Interviewer: What surface does this minibinder cover on its target, a histidine kinase from Alteromonadales?

The target sequence is: MNMKHHIGYAVVLCSTLTLAPPTFATEGLSANISVTNNYIWRGVTQTHDKPAVSGGIDYAMDTGIYLGTWASNIDFGDDATTELDLYLGFANEFGEFNYDFGYVYYGYPDGDDLNFGEVYGSIGWNVLSIGISTTAHSDWSSDFGDDIYFEINAAFEILGDAELGLHLGSYDFDDGLDYQDYNVSISKSGFSFLVSQVSEDEIDDDYKIVVSYTYEIDL

The starting binder is: VDEALENIDEYPSFMQKVLRVVKKKLDEVDDDGGDEEKRKKIYLKLGWKVRFFFPYYAEYILSN

In silico complex, binder last:
């Protein structure tokens, strides 16, 4: 019954097919709350393989403009405990295609020198989408355009009411260190079962099983 | 960090790649006049990468 929205840049960029075409046409205030056994961002755990609780508040206009905020607990092995993201973007459709581009700020209010921003854009067609994200600014030596994340996603309706999701990502750093991440997922009624892996064994030598539940709230 | 840069071979191979790039960038800054602000930001990027990729090594490398 609940429709899932693409809300800018999510932890796992797996599109969920809705009963309507995959376009961003809903307006108004909404919220979400999620629980997961492991917060994975671009294939890498943000919680040391431990559970996370997250949630966000979004506002969408019928023009396609949207803005929102999102937060989660994290564990980087330092004093940082919380990620707080702010985002603003524009999503609409053009013929058979849909597009989404914007800006996301990744904040770490109780961490030191960890904040950064990205600009992103994606184009979708049918079950497929491609996307690019790049550094807009950072607290460290990365400047606009220095680090690039490229991704391809596919989402298929299976068994009548479930979704099979496929994800490939490539993170390219200007200092020459690249890796890829991949996942496959099955989701239904707010539940998701996902298996994720990265290309570099030394980042993580095994696949990860991620189970999550997301509850959507119309405000 | 300086200790990690002196003992690069003692780390996993992906971390060695990170540390070698950091060492190269720091040498370039020193060859180009030793800009202290640029040096600090290179160290901050290393800190971010260690926290992101190798959280179990963060205390050993960053001395936080």
């Amino acid at each position: 019954m609940n429709m899932k929205h693409h809300i800018g840049y999510a932890v796992v960029l797996c599109s969920t097919l809705t009963l309507a075409p995959p376009t961003f046409a809903t307006e108004g205030l909404s919220a979400n709350i999620s629980v997961t056994n492991n917060y994975i961002w671009r294939g890498v755990t943000q919680t040391h393989d431990k559970p996370a609780v997250s949630g966000g508040i979004d506002y969408a206009m019928d023009t396609g403009i949207y803005l929102g905020t999102w937060a989660s607990n994290i564990d980087f092995g330092d004093d940082a405990t919380t990620e707080l993201d702010l985002y603003l973007g524009f999503a609409n459709e053009f013929g058979e295609f849909n597009y989404d581009f914007g800006y996301v700020y990744y904040g770490y209010p109780d961490g030191d020198d960890l904040n950064f921003g990205e600009v992103y854009g994606s184009i979708g067609w049918n079950v497929l989408s491609i996307g690019i994200s790049t550094t807009a600014h950072s607290d460290w030596s990365s400047d606009f355009g220095d680090d690039i994340y490229f991704e391809i996603n596919a989402a298929f309706e299976i068994l009548g009411d479930a979704e099979l999701g496929l994800h490939l990502g490539s993170y390219d750093f200007d200092d020459g260190l690249d890796y890829q991440d991949y996942n496959v997922s099955i989701s239904k009624s707010g539940f998701s079962f996902l298996v994720s892996q990265v290309s570099e064994d030394e980042i993580d030598d095994d696949y990860k099983i991620v189970v999550s539940y997301t509850y959507e709230i119309d405000l | 960090v300086d200790e990690a840069l002196e003992n690069i071979d003692e780390y996993p191979s992906f971390m060695q790649k990170v540390l070698r790039v950091v060492k190269k960038k720091l040498d370039e800054v020193d060859d180009d006049g030793g800009d202290e602000e640029k040096r600090k930001k290179i160290y901050l990027k290393l800190g971010w990468k260690v926290r992101f990729f190798f959280p179990y090594y963060a205390e050993y490398i960053l001395s936080n």

Designer: It covers aromatic and aliphatic side chains on strands and loops, ringed by acidic residues. All the structures and binding effects we discuss are predicted by computation, not measured.

Interviewer: What do the binder mutations E3K and S63N do together?

Designer: E3, in helix 1, and S63, in helix 4, have no lasting contact with the target. The mutant scores above the start and becomes the running best. Neither new residue makes a stable contact, so the interface doesn't explain the gain, and neither can be credited alone.

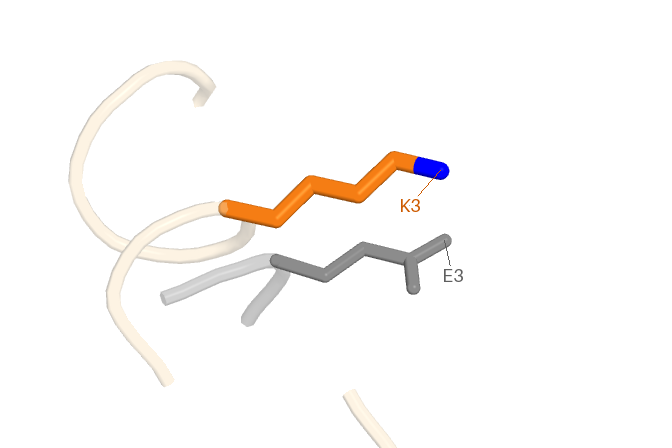
E3K is shown with the old side chain gray and the new one orange; target residues, otherwise blue, are too distant to appear. The close-ups each come from a single predicted structure, whose polar contacts are dashed; the description keeps to bonds found in a majority of the models.

Interviewer: And L44H with K45E, in helix 3?

Designer: Both original residues rest on target W140. L44 also touches target D113, while K45 hydrogen-bonds to target S142 and forms salt bridges with D147 and D174. The pair scores about level with the running best and isn't kept. H44 hydrogen-bonds to D113 and E45 to target S141, though E45 lies near the like-charged D174. Gains and losses may cancel.

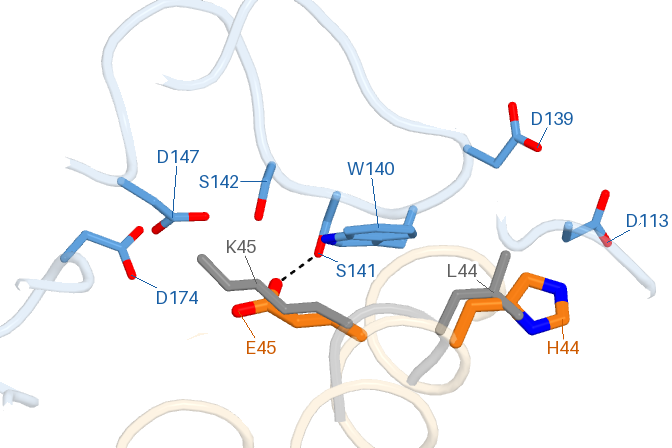
L44H and K45E are shown with target residues including D113, W140, S141 and D174.

Interviewer: What about Y56P, in helix 4?

Designer: In this comparison, Y56 hydrogen-bonds to target D49 and K208 and leans on D204. The mutant scores below the running best. Proline keeps no consistent contact and, lacking a backbone amide hydrogen, may distort the helix.

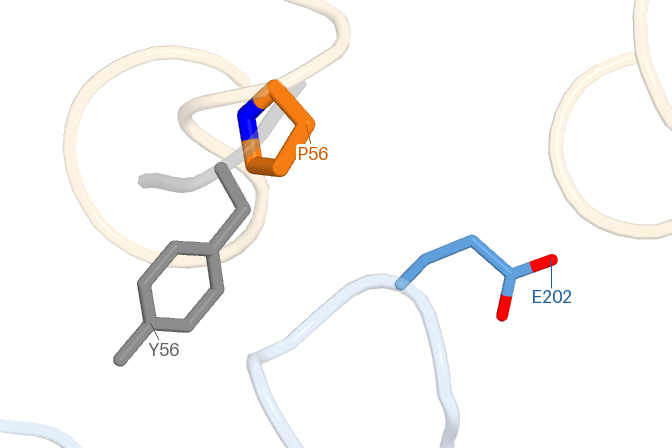
Y56P is shown near target E202, with the old binder laid onto the new pose.

Interviewer: How does F54Y fare?

Designer: F54, in a binder loop, lies against target E202 and I203. Tyrosine scores below it. Only the I203 contact remains, and binder K45 loses its bridge to target D174. The added hydroxyl may fit poorly here.

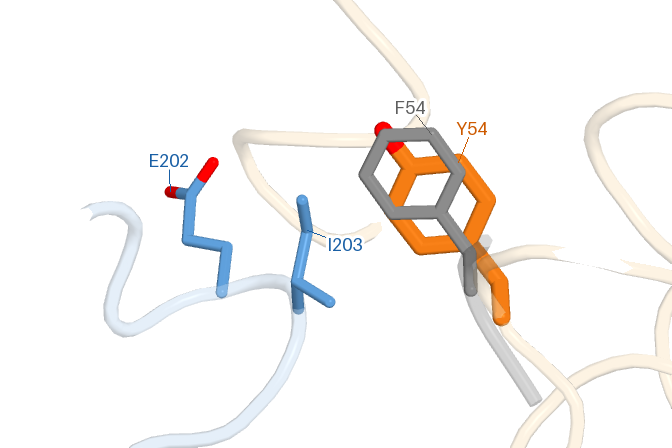
F54Y is shown beside target E202 and I203.

Interviewer: What happens with K45F?

Designer: This replaces the lysine bridging target D147 and D174, and the result scores below the running best. Phenylalanine touches target W140 and D175, but that packing probably cannot repay the lost polar bonds.

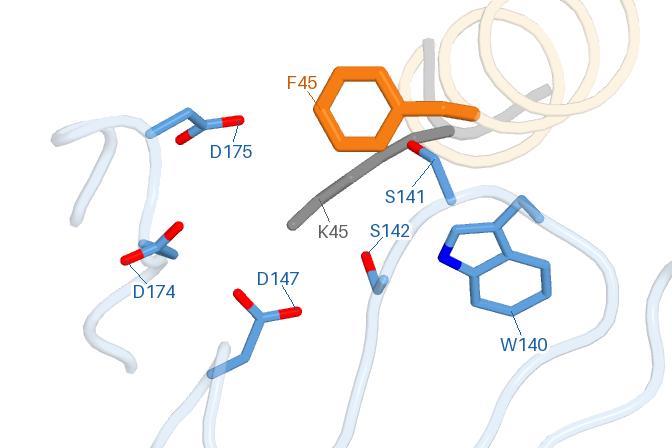
K45F is shown with target W140, D147, D174 and D175.

Interviewer: And K45H?

Designer: The same lysine, with its two salt bridges, is replaced. This mutant also scores below the running best. Histidine stays on target W140 and hydrogen-bonds to S141 and S142, without either bridge. Lysine's charge and reach probably help, although the tie for K45E with L44H suggests they aren't indispensable.

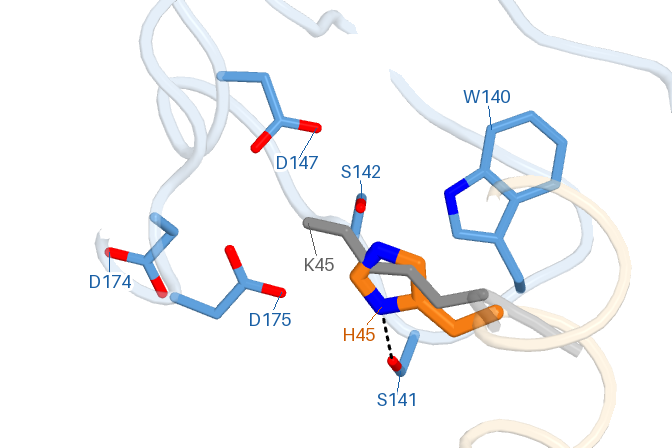
K45H is shown among target residues including W140, S141 and S142.

Interviewer: What does F14V do in helix 2?

Designer: F14 sits against target E202. The mutant scores roughly even with the running best, so phenylalanine stays. Valine touches both E202 and target L177, suggesting a smaller hydrophobic group can serve.

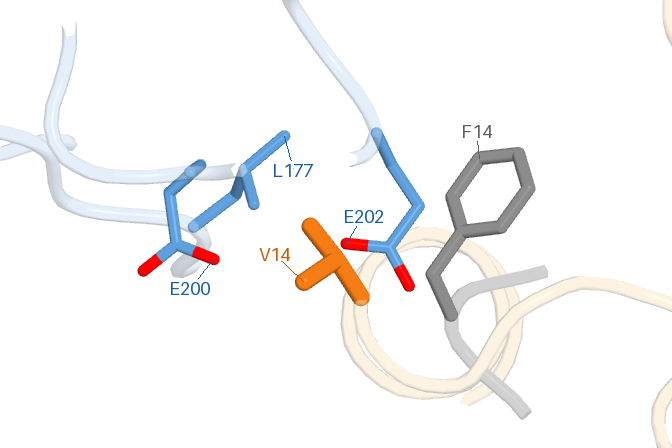
F14V is shown with target L177, E200 and E202.

Interviewer: And K49T, in helix 3?

Designer: K49 lies across target F173 and L177 and forms a salt bridge with D175. Threonine scores far below lysine. No reliable binding arrangement emerges, so its contacts are unknown. A short, beta-branched residue may fail to span this patch and may weaken the helix.

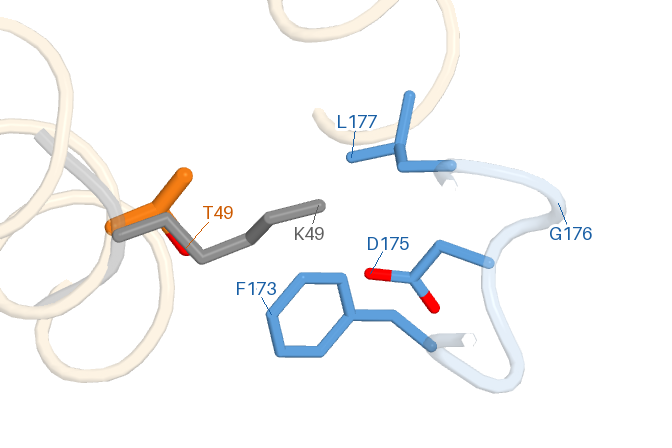
K49T is shown with target F173, D175 and L177.

Interviewer: What about K49Y?

Designer: Again we start from lysine touching target F173, L177 and D175. The mutant scores above the running best and is carried forward. Tyrosine contacts all three and hydrogen-bonds to D175. Its ring plausibly covers the hydrophobic patch while its hydroxyl gives the acid a partner.

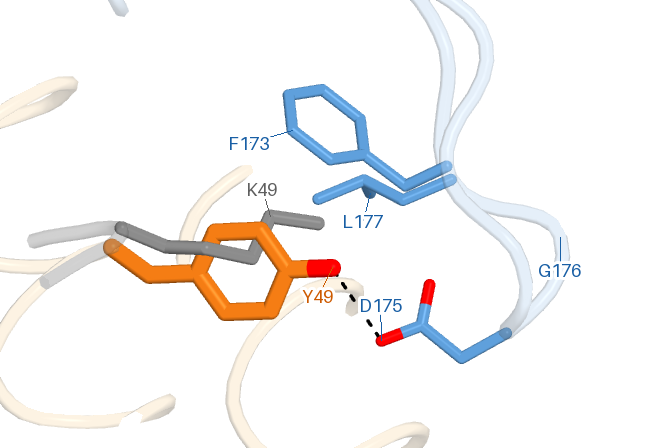
K49Y is shown with target F173, D175 and L177.

Interviewer: How does P12K compare?

Designer: P12, in the loop before helix 2, rests on target E202. Here the design scores far below the running best. Lysine finds no stable partner, the binder shifts, and its S13 and F14 lose their backbone hydrogen bonds to E202. Proline's rigidity probably positions that backbone.

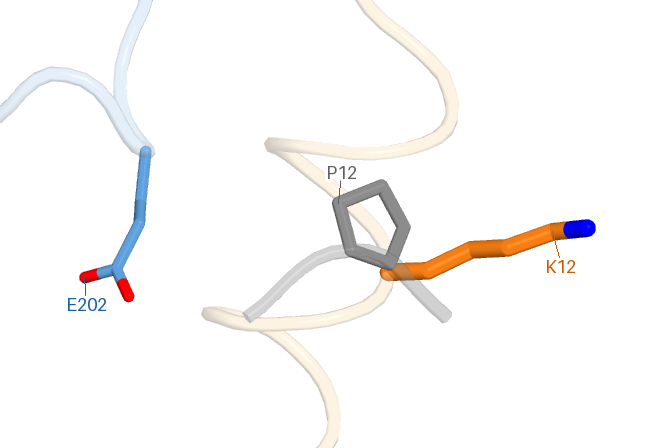
P12K is shown beside target E202.

Interviewer: And F54E?

Designer: In the running best, F54 only grazes target E202. Glutamate nevertheless scores far below it. E54 just brushes target I203, and binder S13 and F14 each lose a hydrogen bond to E202. Charge repulsion may contribute, and both replacements suggest this loop prefers a nonpolar residue.

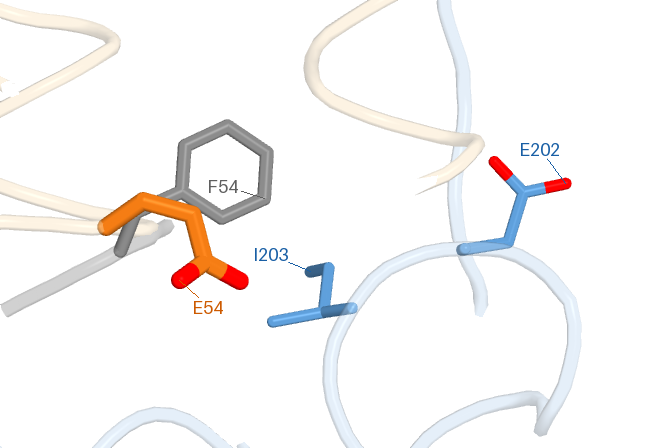
F54E is shown with target E202 and I203.

Interviewer: What comes of Y56E?

Designer: Y56 now makes only glancing contact with target H48. Scoring above the running best, this mutant takes its place. Glutamate hardly touches H48 either, but binder F52, P55 and A58 gain contacts with target Q46, F76 and G77, respectively. Unlike proline, it may let helix 4 settle closer.

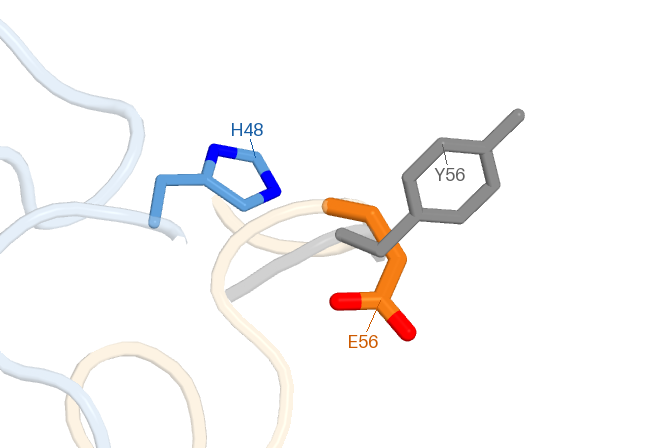
Y56E is shown near target H48.

Interviewer: And L44K?

Designer: L44 lies against target D113 and W140. The mutant scores about the same as the running best and is set aside. Lysine keeps both contacts and adds a salt bridge to D113, perhaps offset by packing lost at binder P12 and R51.

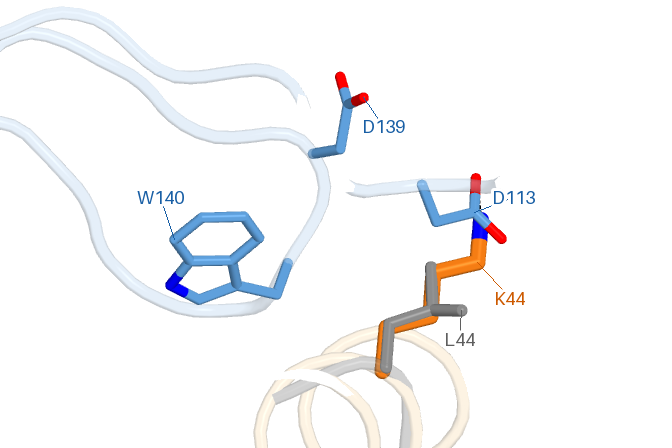
L44K is shown with target D113, D139 and W140.

Interviewer: What about S13Y, in helix 2?

Designer: S13 hydrogen-bonds through its backbone to target E202. The two versions score about alike, and serine stays. Tyrosine makes the same bond, which presumably depends little on the side chain.

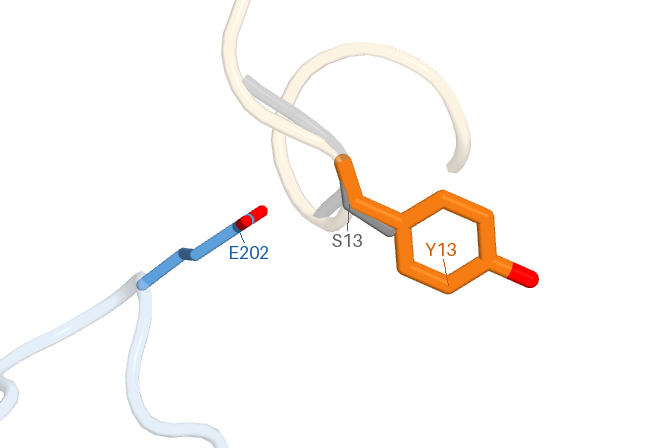
S13Y is shown beside target E202.

Interviewer: How do K45L and F53I fare together?

Designer: K45 now bridges target D147 and D175, while F53, also in helix 3, nestles among target F173, L177, Y179 and I203. The pair scores far below the running best. Leucine touches only target W140, and isoleucine only F173 and Y179. Lost polar bonds and reduced packing could both matter, but their shares can't be separated.

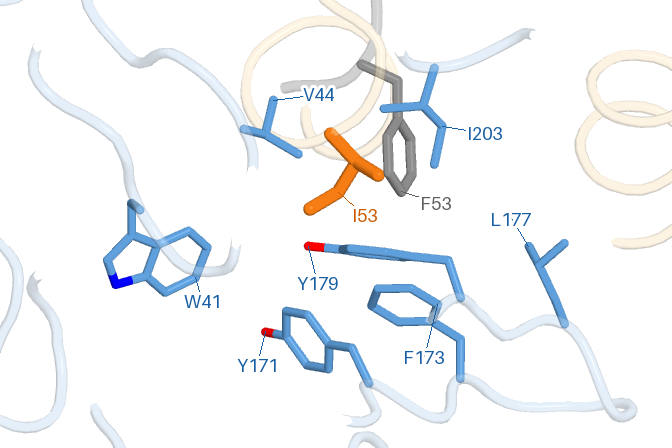
F53I is shown among target residues including F173, L177, Y179 and I203.

Interviewer: And I42R, in the same helix?

Designer: I42 scarcely reaches target S141. Arginine scores below isoleucine. Its own contact is equally faint, while binder F14, F52 and F53 each lose an interaction, so the effect may be indirect.

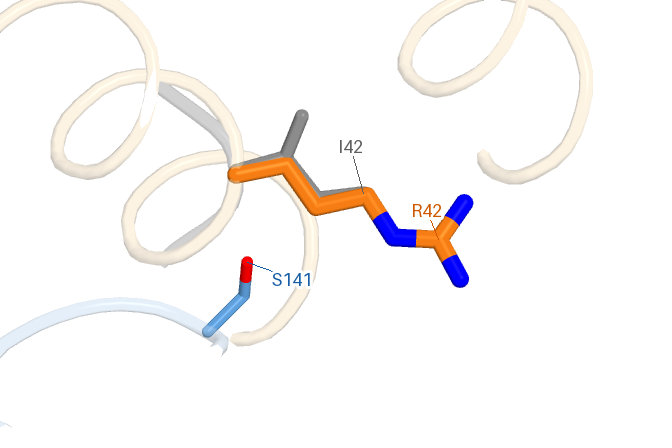
I42R is shown near target S141.

Interviewer: What does K25F do in helix 2?

Designer: K25 leans on target D175. With phenylalanine, the design scores far below the running best. That contact persists, but binder F14 and K45 lose hydrogen bonds, despite new salt bridges elsewhere. A positive side chain probably suits this acidic loop better.

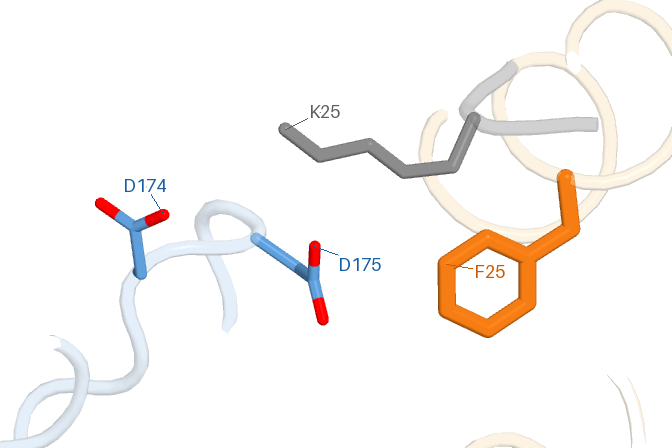
K25F is shown with target D174 and D175.

Interviewer: Which design is best overall?

Designer: The one carrying E3K, S63N, K49Y and Y56E, which scores far above the start and has a confidently predicted interface.

Its sequence is: VDKALENIDEYPSFMQKVLRVVKKKLDEVDDDGGDEEKRKKIYLKLGWYVRFFFPEYAEYILNN

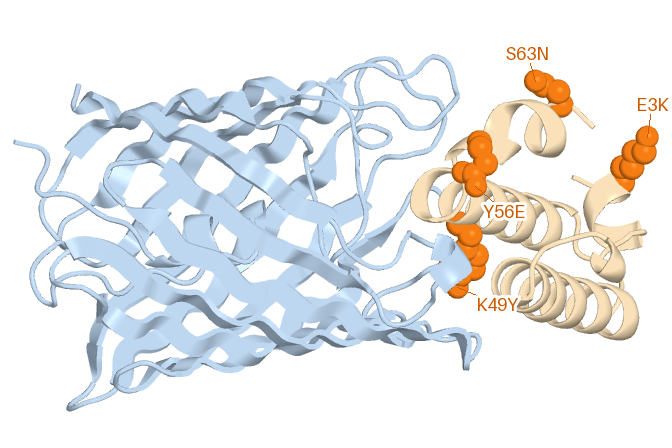
The final complex is shown with the target pale blue, the binder pale orange and side chains differing from the start as orange spheres.

Interviewer: So what does this target want from a binder?

Designer: The predictions favor an aromatic face on helix 3. Binder W48, Y49, F52 and F53 cover the target patch around W140, F173, L177 and Y179, with Y49 also bonding to target D175, though W48 and F52 are untested by mutation. Around that face, they favor lysines at binder positions 25 and 45 beside the target's acids, proline at 12 to present the neighboring backbone to target E202, phenylalanine at 54 and glutamate at 56.

Binder positions 13, 14 and 44 appear more tolerant. The changes to avoid, by these predictions, are threonine at 49, proline at 56, arginine at 42, polar groups at 54, rings at 25 or 45, and trading P12 for lysine just because an acid lies nearby.